Shaping a nanobody against a bacterial thioesterase

How does a small protein grip a surface that mixes bulky aromatic rings, tiny side chains and exposed backbone? That is the problem posed by this site on a bacterial thioesterase, where an aromatic-rich strand lies beside a helix bearing glycine and alanine. Burying the greasy parts is favorable, but polar groups that lose their water need new partners.

Nothing here is measured in a lab: the structures and the verdict on each mutation come from a predictive model.

The target: MICEQLFDKYERSYYFVEWRCSMDINPKFTWFSPVHFDELDPMQMLHNSRFPAHIERAIIAWYGANGSSWQLDADQNPDQFHVVRELRIEYLNPVLGPGSMRIDIWVERIGTTSCVYGFLCSSADGNVPYARGERTVVKIDPASHRPAPWTDAFRSVHSELLKDLRAYA

The starting nanobody: QVQLVESGGGLVQPGGRLRLSCAASGFTKGIGVAQWYRQSPGTERELVAAIFGGFGYTDYGDSVKGRFTISRDNAKTTVYLEMNSLKPEDTATYYCSAFRRGKAYWGRGTQVTVSS

A model of the two together, with the target as the first chain:
């Protein structure tokens, strides 16, 4: 990540370029997902099989958090008919004990019928990475079970979290 | 113009019940994500309950699971917290939070005090 400090050009020479630490060319949505005692193994660690559900719930939370600008509700949203084609998870550090797990979600790519979410699961303060990877979904026509194009509403909402704007074009 | 206003707090005996309400303005298309948090003086704010998604997924803090119920009325843009079997350790200021356009908004809180 490249940090760029907010530029104050009235105090600097014309060839000095100040960068912003808050300028992040990779926008993201942050969700805090509860990890419960009954999700822990005998060593008090979150079982690896639990990560997909936490990641999916974070994406669902993002839909709800941005849904007022996208689709009104799931019953009227045709883009809700999609399936997971692939989930790739790299496990980095164990989740020790119950608590709050930070999940950052962004969009890696938007295709005609597919969408790739990136994710990073970390400690609540963001200092310890637990897992990262990508989740690929494909929109399905419920009648034919064939891939179908995303609506313009879906594309508009997901463009707000698109990691690489060139990939969006 | 986004505003969240909590109500329904008060003083209650152990084992009692309360219902908190969170009235949300500026959510003309309903509430897609809402949470209740609580905080006692000198402690960090803790998640109590969450409701999210079009199907109304819910989750609860371990200490309140089975005793508290979060719900929402999308038509009235209101979120509720039903609190049953209240204990002295539930004493806290309760805050409603909801998201709009990826940004979290908070109410000013309502006090719940559980003592004999």
């Amino acid at each position: 990540m490249i940090c760029e400090q907010l530029f104050d050009k009235y105090e600097r020479s014309y060839y000095f370029v100040e960068w912003r630490c808050s300028m992040d060319i990779n926008p993201k949505f942050t969700w805090f997902s509860p990890v419960h005692f009954d999700e822990l193994d005998p060593m008090q660690m979150l079982h690896n099989s639990r990560f997909p559900a936490h990641i999916e719930r974070a994406i669902i939370a993002w839909y709800g958090a941005n849904g007022s600008s996208w689709q009104l509700d799931a019953d009227q949203n045709p883009d809700q008919f999609h399936v997971v084609r692939e989930l790739r998870i790299e496990y980095l550090n164990p989740v020790l004990g119950p608590g709050s797990m930070r999940i950052d979600i962004w969009v890696e790519r938007i295709g005609t019928t597919s969408c790739v979410y990136g994710f990073l699961c970390s400690s609540a303060d963001g200092n310890v990475p637990y897992a990262r990877g990508e989740r690929t979904v494909v929109k399905i026509d419920p009648a034919s079970h064939r891939p179908a194009p995303w609506t313009d509403a879906f594309r508009s909402v997901h463009s707000e979290l698109l990691k690489d704007l060139r990939a969006y074009a | 113009q986004v505003q969240l206003v909590e109500s329904g707090g008060g003083l209650v005996q152990p084992g009692g019940r309360l219902r908190l309400s969170c009235a949300a303005s500026g959510f003309t298309k309903g509430i897609g994500v809402a949470q209740w948090y609580r905080q006692s003086p000198g402690t960090e704010r803790e998640l109590v309950a969450a409701i999210f998604g079009g199907f109304g997924y819910t989750d609860y803090g371990d200490s309140v699971k089975g005793r508290f119920t979060i719900s929402r009325d999308n038509a009235k843009t209101t979120v509720y917290l039903e609190m049953n079997s209240l204990k002295p350790e539930d004493t806290a200021t309760y805050y409603c939070s909801a998201f709009r356009r990826g940004k979290a908004y908070w109410g000013r809180g309502t006090q719940v005090t559980v003592s004999s």

Residues are numbered sequentially along each chain, not by an antibody scheme. At the start, the nanobody's three binding loops, CDR1 to CDR3, gather around the target's W31 and the helix carrying A61 and A65, while its framework meets the target's P34, H36 and F37. Each candidate is made from the incumbent, the best design so far, and compared with it.

1. What do G102I and A104Q do in CDR3? Predicted binding is stronger, and this candidate becomes the incumbent. The glycine's backbone hydrogen bonds to the target's A65 and N66 give way to an isoleucine resting against target W62. The pose shifts, bringing binder F99 onto target W31 and binder R101 into a salt bridge with target E160. Position 104 has no lasting contact either way, so the new hydrophobic side chain is the likelier cause, though it is not tested alone.

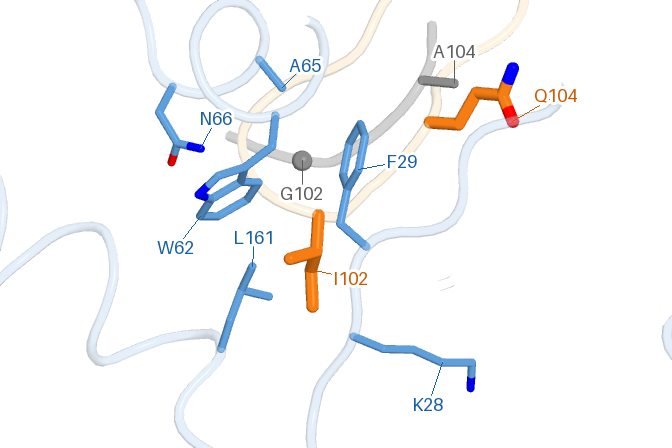
G102I and A104Q, with old side chains in gray, new ones in orange, and target residues including W62, A65 and N66 in blue. Dashes in these pictures mark polar contacts in a single prediction; the text goes by what most predictions agree on, which may be fewer bonds.

2. How does G54E fare alongside F99I? The calculation strongly disfavors the pair and cannot place the nanobody reliably. In the incumbent, G54 in CDR2 only grazes the target's S69 and W70, while F99 in CDR3 lies against target F29, W31 and A65. Isoleucine may cover that aromatic patch less well than a flat ring, or glutamate may disturb CDR2.

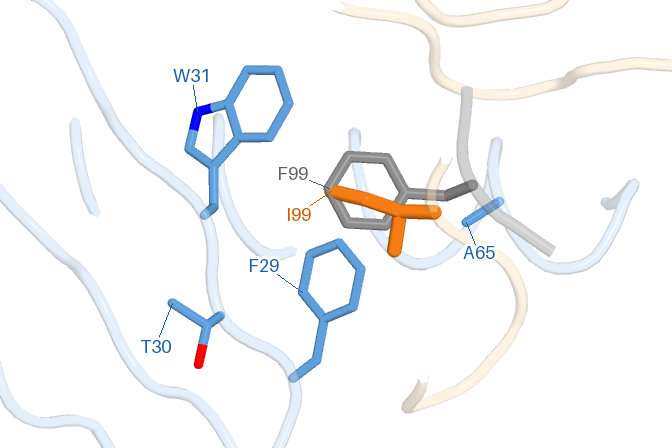
F99I beside target F29, T30, W31 and A65.

3. What if two glycines become hydrophobic, through G32F and G54L? Predicted binding is far weaker, with no dependable arrangement of the complex. The incumbent's G32, in CDR1, brushes target G64, and its G54 sits lightly by target S69 and W70. Sparse contact need not mean spare room, and glycine allows backbone bends that either replacement might resist.

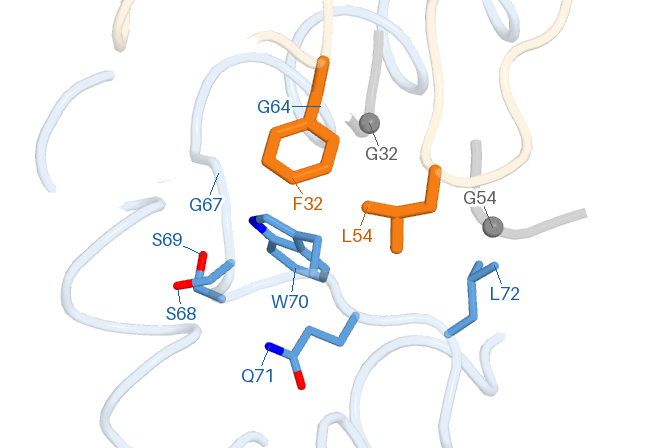
G32F and G54L with target G64, S69, W70 and their neighbors.

4. Does adding a hydroxyl with F99Y matter? It is predicted to boost binding, and the mutation is kept. The ring still meets the target's F29, W31 and A65, and the tyrosine adds a hydrogen bond to the backbone of target T30. Elsewhere, binder D59 picks up a salt bridge with target R57. Tyrosine plausibly suits this spot because it satisfies a polar backbone group without giving up aromatic packing.

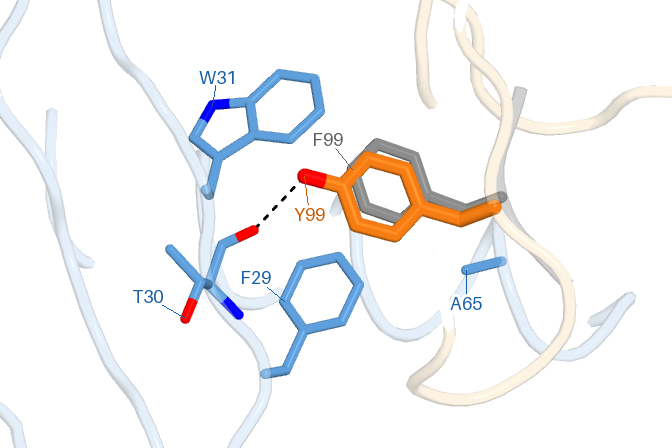
F99Y among target F29, T30, W31 and A65.

5. How does CDR1 respond to G32A and V33Y? By the model, this candidate is much less likely to bind, and its placement is uncertain. The incumbent's V33 nestles among target W31, A61, G64 and A65, where strand meets helix. Tyrosine is probably too large for that space, although the alanine next to target G64 could also contribute.

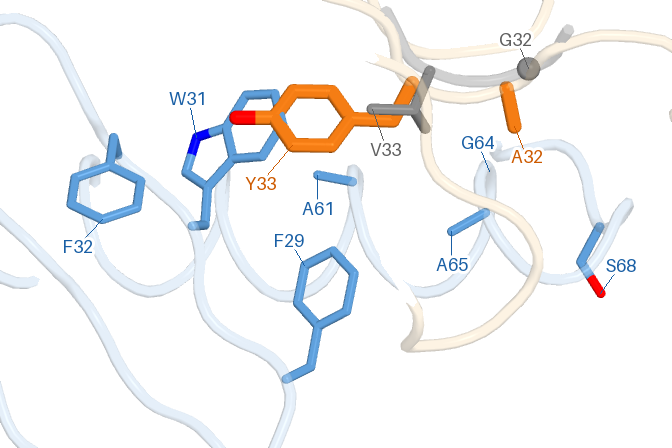
G32A and V33Y laid onto the incumbent's pose, near target W31, A61, G64 and A65.

6. What comes of G54F with Y99K? Predicted binding falls sharply, and no trustworthy complex emerges. Lysine puts a flexible, charged chain where the tyrosine covers target F29 and W31 and bonds to T30, which seems a poor trade. But the CDR2 glycine is replaced too, so the blame cannot be divided.

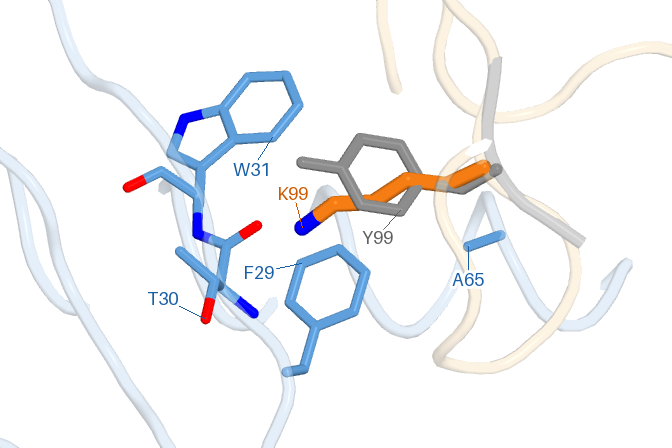
Y99K superimposed on the incumbent's pose, with target F29, T30, W31 and A65.

7. And G53R with Y99H? Predicted binding is about the same, so the incumbent stays. Histidine preserves the tyrosine's contacts, including the hydrogen bond to the target's T30 backbone, which suggests that another polar ring can serve here. In CDR2, position 53 swaps a faint contact with target I60 for faint ones with G67 and W70. Binder Y57 moves from target I60 to target R57, while binder V33 and F55 lose touch with target G64 and Q71, respectively. Gains and losses may cancel.

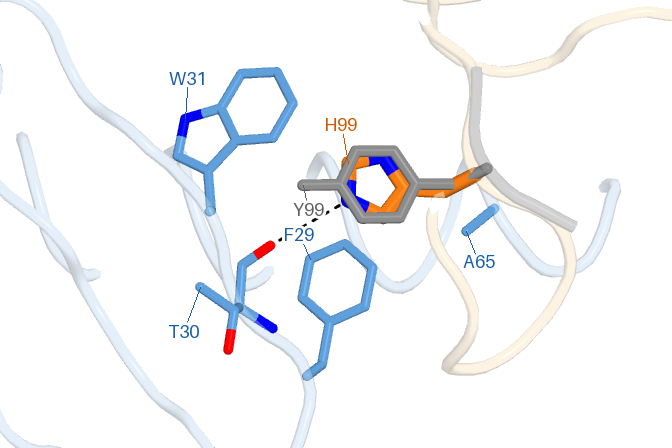
Y99H next to target F29, T30, W31 and A65.

8. Where do G32R and R100Y lead? They are predicted to diminish binding and are dropped. The new arginine in CDR1 leans on target G64, and binder L47 reaches target S100. In CDR3, position 100 goes from skimming target A65 to having no consistent partner. These contacts do not readily explain the decline.

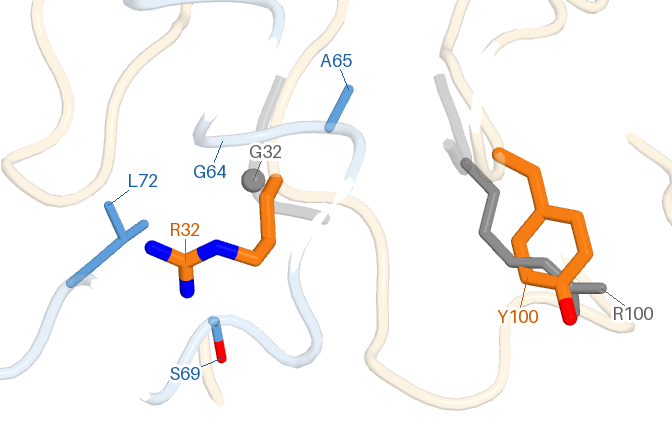
G32R and R100Y with target G64, A65, S69 and L72.

9. What about G32N and Q35V, both in CDR1? The calculation favors this candidate, making it the new incumbent. Asparagine settles against target G64 and hydrogen-bonds to its backbone, where the binder's glycine hardly makes contact. Valine at 35 touches target W31, as the glutamine does. A target glycine leaves its backbone accessible, so a short polar side chain is a reasonable match, but either mutation could account for the gain.

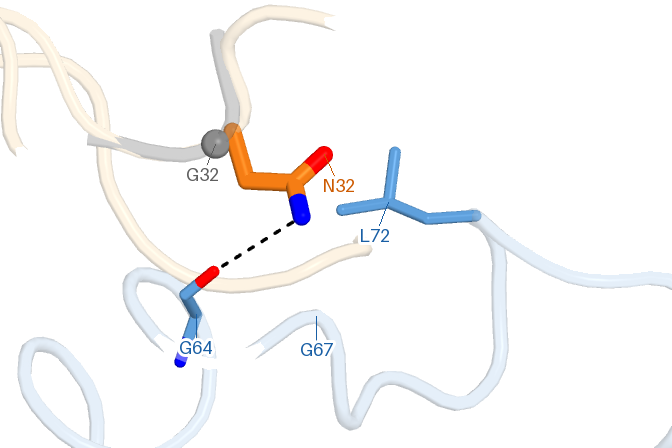
G32N near target G64, G67 and L72.

10. Does reversing a CDR3 charge with R100E make a difference? Predicted binding is essentially unchanged, and the incumbent keeps its arginine. Both side chains merely skim target A65, suggesting that the charge here has little bearing on the interface.

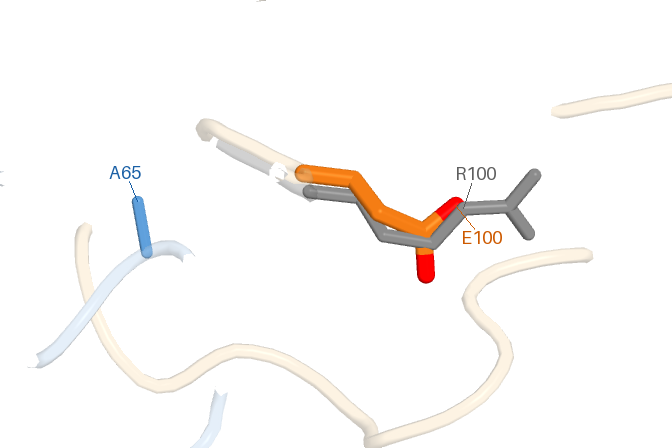
R100E beside target A65.

11. How do G54M and R101H play out? They are heavily disfavored by the calculation, which finds no convincing way to seat the binder. The incumbent's R101, in CDR3, shares a backbone hydrogen bond with target A65, rests against N66 and forms a salt bridge with E160. Histidine is shorter and mostly neutral, so it probably cannot sustain that bridge. Methionine in place of the glycine near target S69 and Q71 is another suspect.

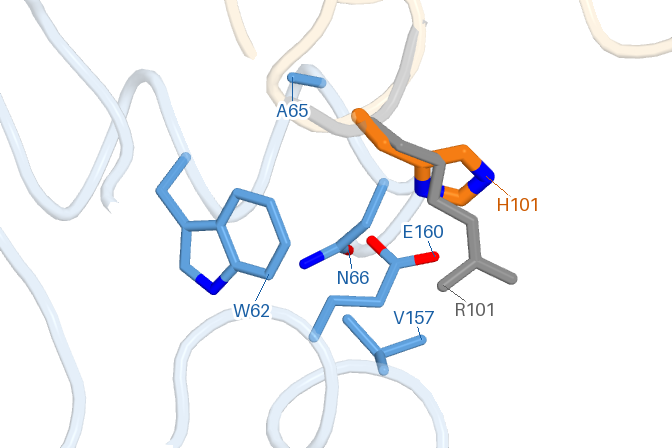
R101H placed on the incumbent's pose, with target W62, A65, N66 and E160.

12. What does V33F do on its own? It makes binding much less likely, by the model, and leaves the pose unresolved. This time the effect belongs to position 33 alone. Phenylalanine is hydrophobic like valine, so the likely problem is fitting a ring between target W31 and the helix at A61, G64 and A65. That agrees with the earlier tyrosine candidate.

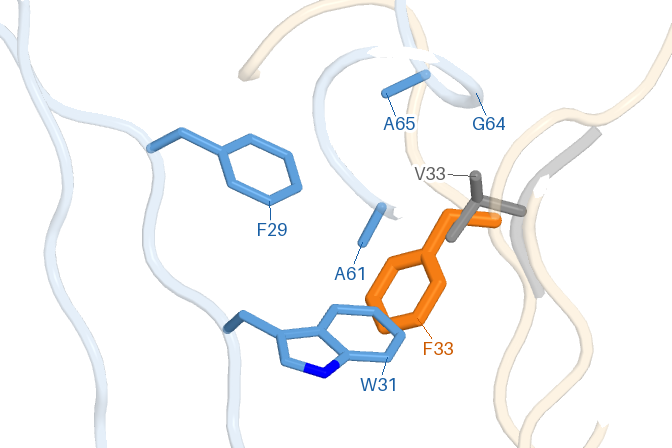
V33F overlaid on the incumbent's pose, among target W31, A61, G64 and A65.

13. What happens when A50K and G54D bring charges into CDR2? Predicted binding is much weaker, and the model settles on no clear complex. The incumbent's A50 sits against target W31, where a long, charged lysine could be hard to bury. Aspartate also removes the flexible glycine near target S69 and Q71, so both mutations may do harm.

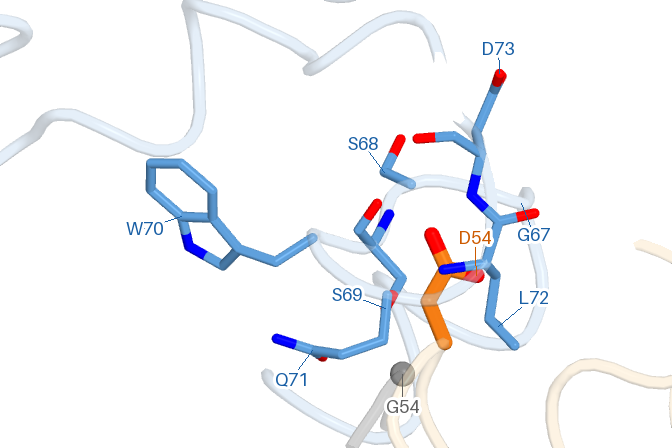
G54D laid onto the incumbent's pose, along target S69, W70, Q71 and their neighbors.

14. What follows from V35Q together with F52I? Predicted binding strengthens, and both mutations pass into the incumbent. The restored glutamine stays against target W31 and now hydrogen-bonds to the backbone of target F32. In CDR2, isoleucine retains the phenylalanine's contacts with target W31, I60 and A61, but not R57. The binder's framework gains contacts, with Y37 and L47 meeting target F32 and L47 reaching target S100, while binder Y57 leaves target I60. The smaller residue at 52 may let the nanobody sit closer to the strand, though neither mutation is isolated.

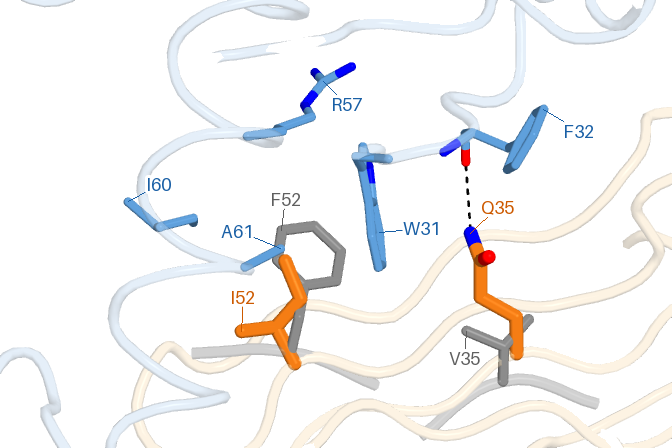
V35Q and F52I with target W31, F32, R57, I60 and A61.

15. How are Q35Y and D59E received? The pair is predicted to diminish binding greatly, leaving no reliable pose. Tyrosine may crowd target W31 and forfeit the glutamine's bond to the target's F32 backbone. In CDR2, D59 lies against target P34 and hydrogen-bonds to H36; glutamate keeps the charge, but its extra length could spoil that geometry.

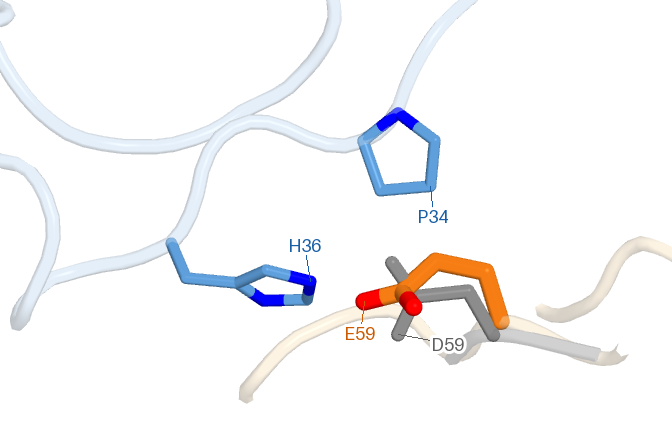
D59E superimposed on the incumbent's pose, by target P34 and H36.

16. What is the effect of D59T alone? Predicted binding is weaker, so aspartate stays. Threonine still touches target P34 and hydrogen-bonds to H36, but no longer nestles against that histidine. Binder L47 also loses target F32 and S100, although binder I102 gains K28. Keeping the hydrogen bond is apparently not enough, and aspartate's shape or charge may help seat the nearby framework.

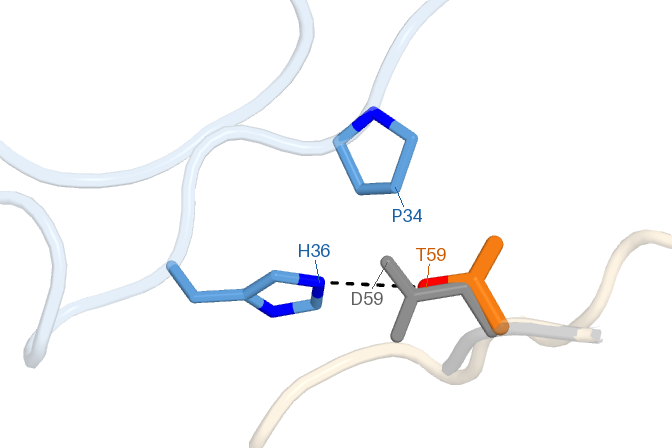
D59T beside target P34 and H36.

17. How does V33A combine with G54D? The calculation disfavors this candidate by a wide margin, and the incumbent stands. Alanine reaches target A61 and A65 but loses valine's contacts with W31 and G64. Aspartate at 54 bonds to target S69 and touches Q71, in place of the glycine's backbone hydrogen bond with W70. Among other shifts, binder I52 and Y57 gain contacts with target R57, while binder N32 loses its bond to target G64 and binder Y37 leaves target F32. An underfilled space at 33, a rearranged CDR2, or both could be responsible.

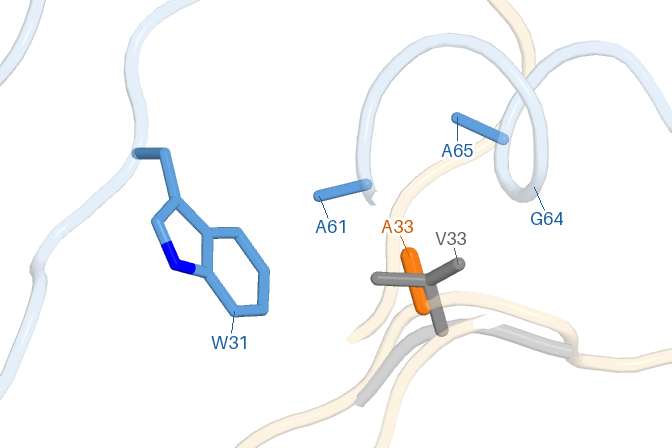
V33A among target W31, A61, G64 and A65.

The best design overall is candidate 14, which carries G32N, F52I, F99Y, G102I and A104Q. Its predicted binding is far stronger than the starting nanobody's, and the model is confident about its interface.

Its sequence: QVQLVESGGGLVQPGGRLRLSCAASGFTKGINVAQWYRQSPGTERELVAAIIGGFGYTDYGDSVKGRFTISRDNAKTTVYLEMNSLKPEDTATYYCSAYRRIKQYWGRGTQVTVSS

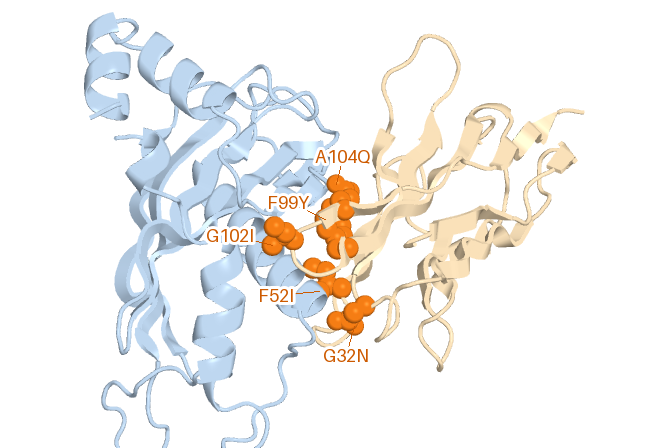
The whole final complex, with the target in pale blue, the binder in pale orange and side chains that differ from the start as orange spheres.

So what does this target want? The predictions favor compact hydrophobic side chains around its W31 and the adjoining helix, supplied by the binder's V33, A50 and I52. They also favor polar groups that reach the target's backbone: binder N32 to G64, binder Q35 to F32, and a hydrogen-bonding ring at binder position 99 to T30, with tyrosine preferred over phenylalanine and histidine a possible substitute.

Around that core, the favored design pairs binder R101 with target E160, sets hydrophobic I102 against target L161, and holds target H36 with the aspartates D59 and D62. Binder F55 covers the target's I60, Y63 and the loop around W70, while framework Y37 and L47 cover target F32. The charge at binder position 100 appears to matter little.

The predictions argue against an aromatic ring at binder position 33 and threonine at 59. Shrinking 33, putting lysine at 50 or tyrosine at 35, removing the ring at 99 and replacing R101 all look risky, though each is seen only in combination. Glycine is the safest choice at 54: it is never mutated alone, but every candidate that replaces it is predicted to bind far more weakly.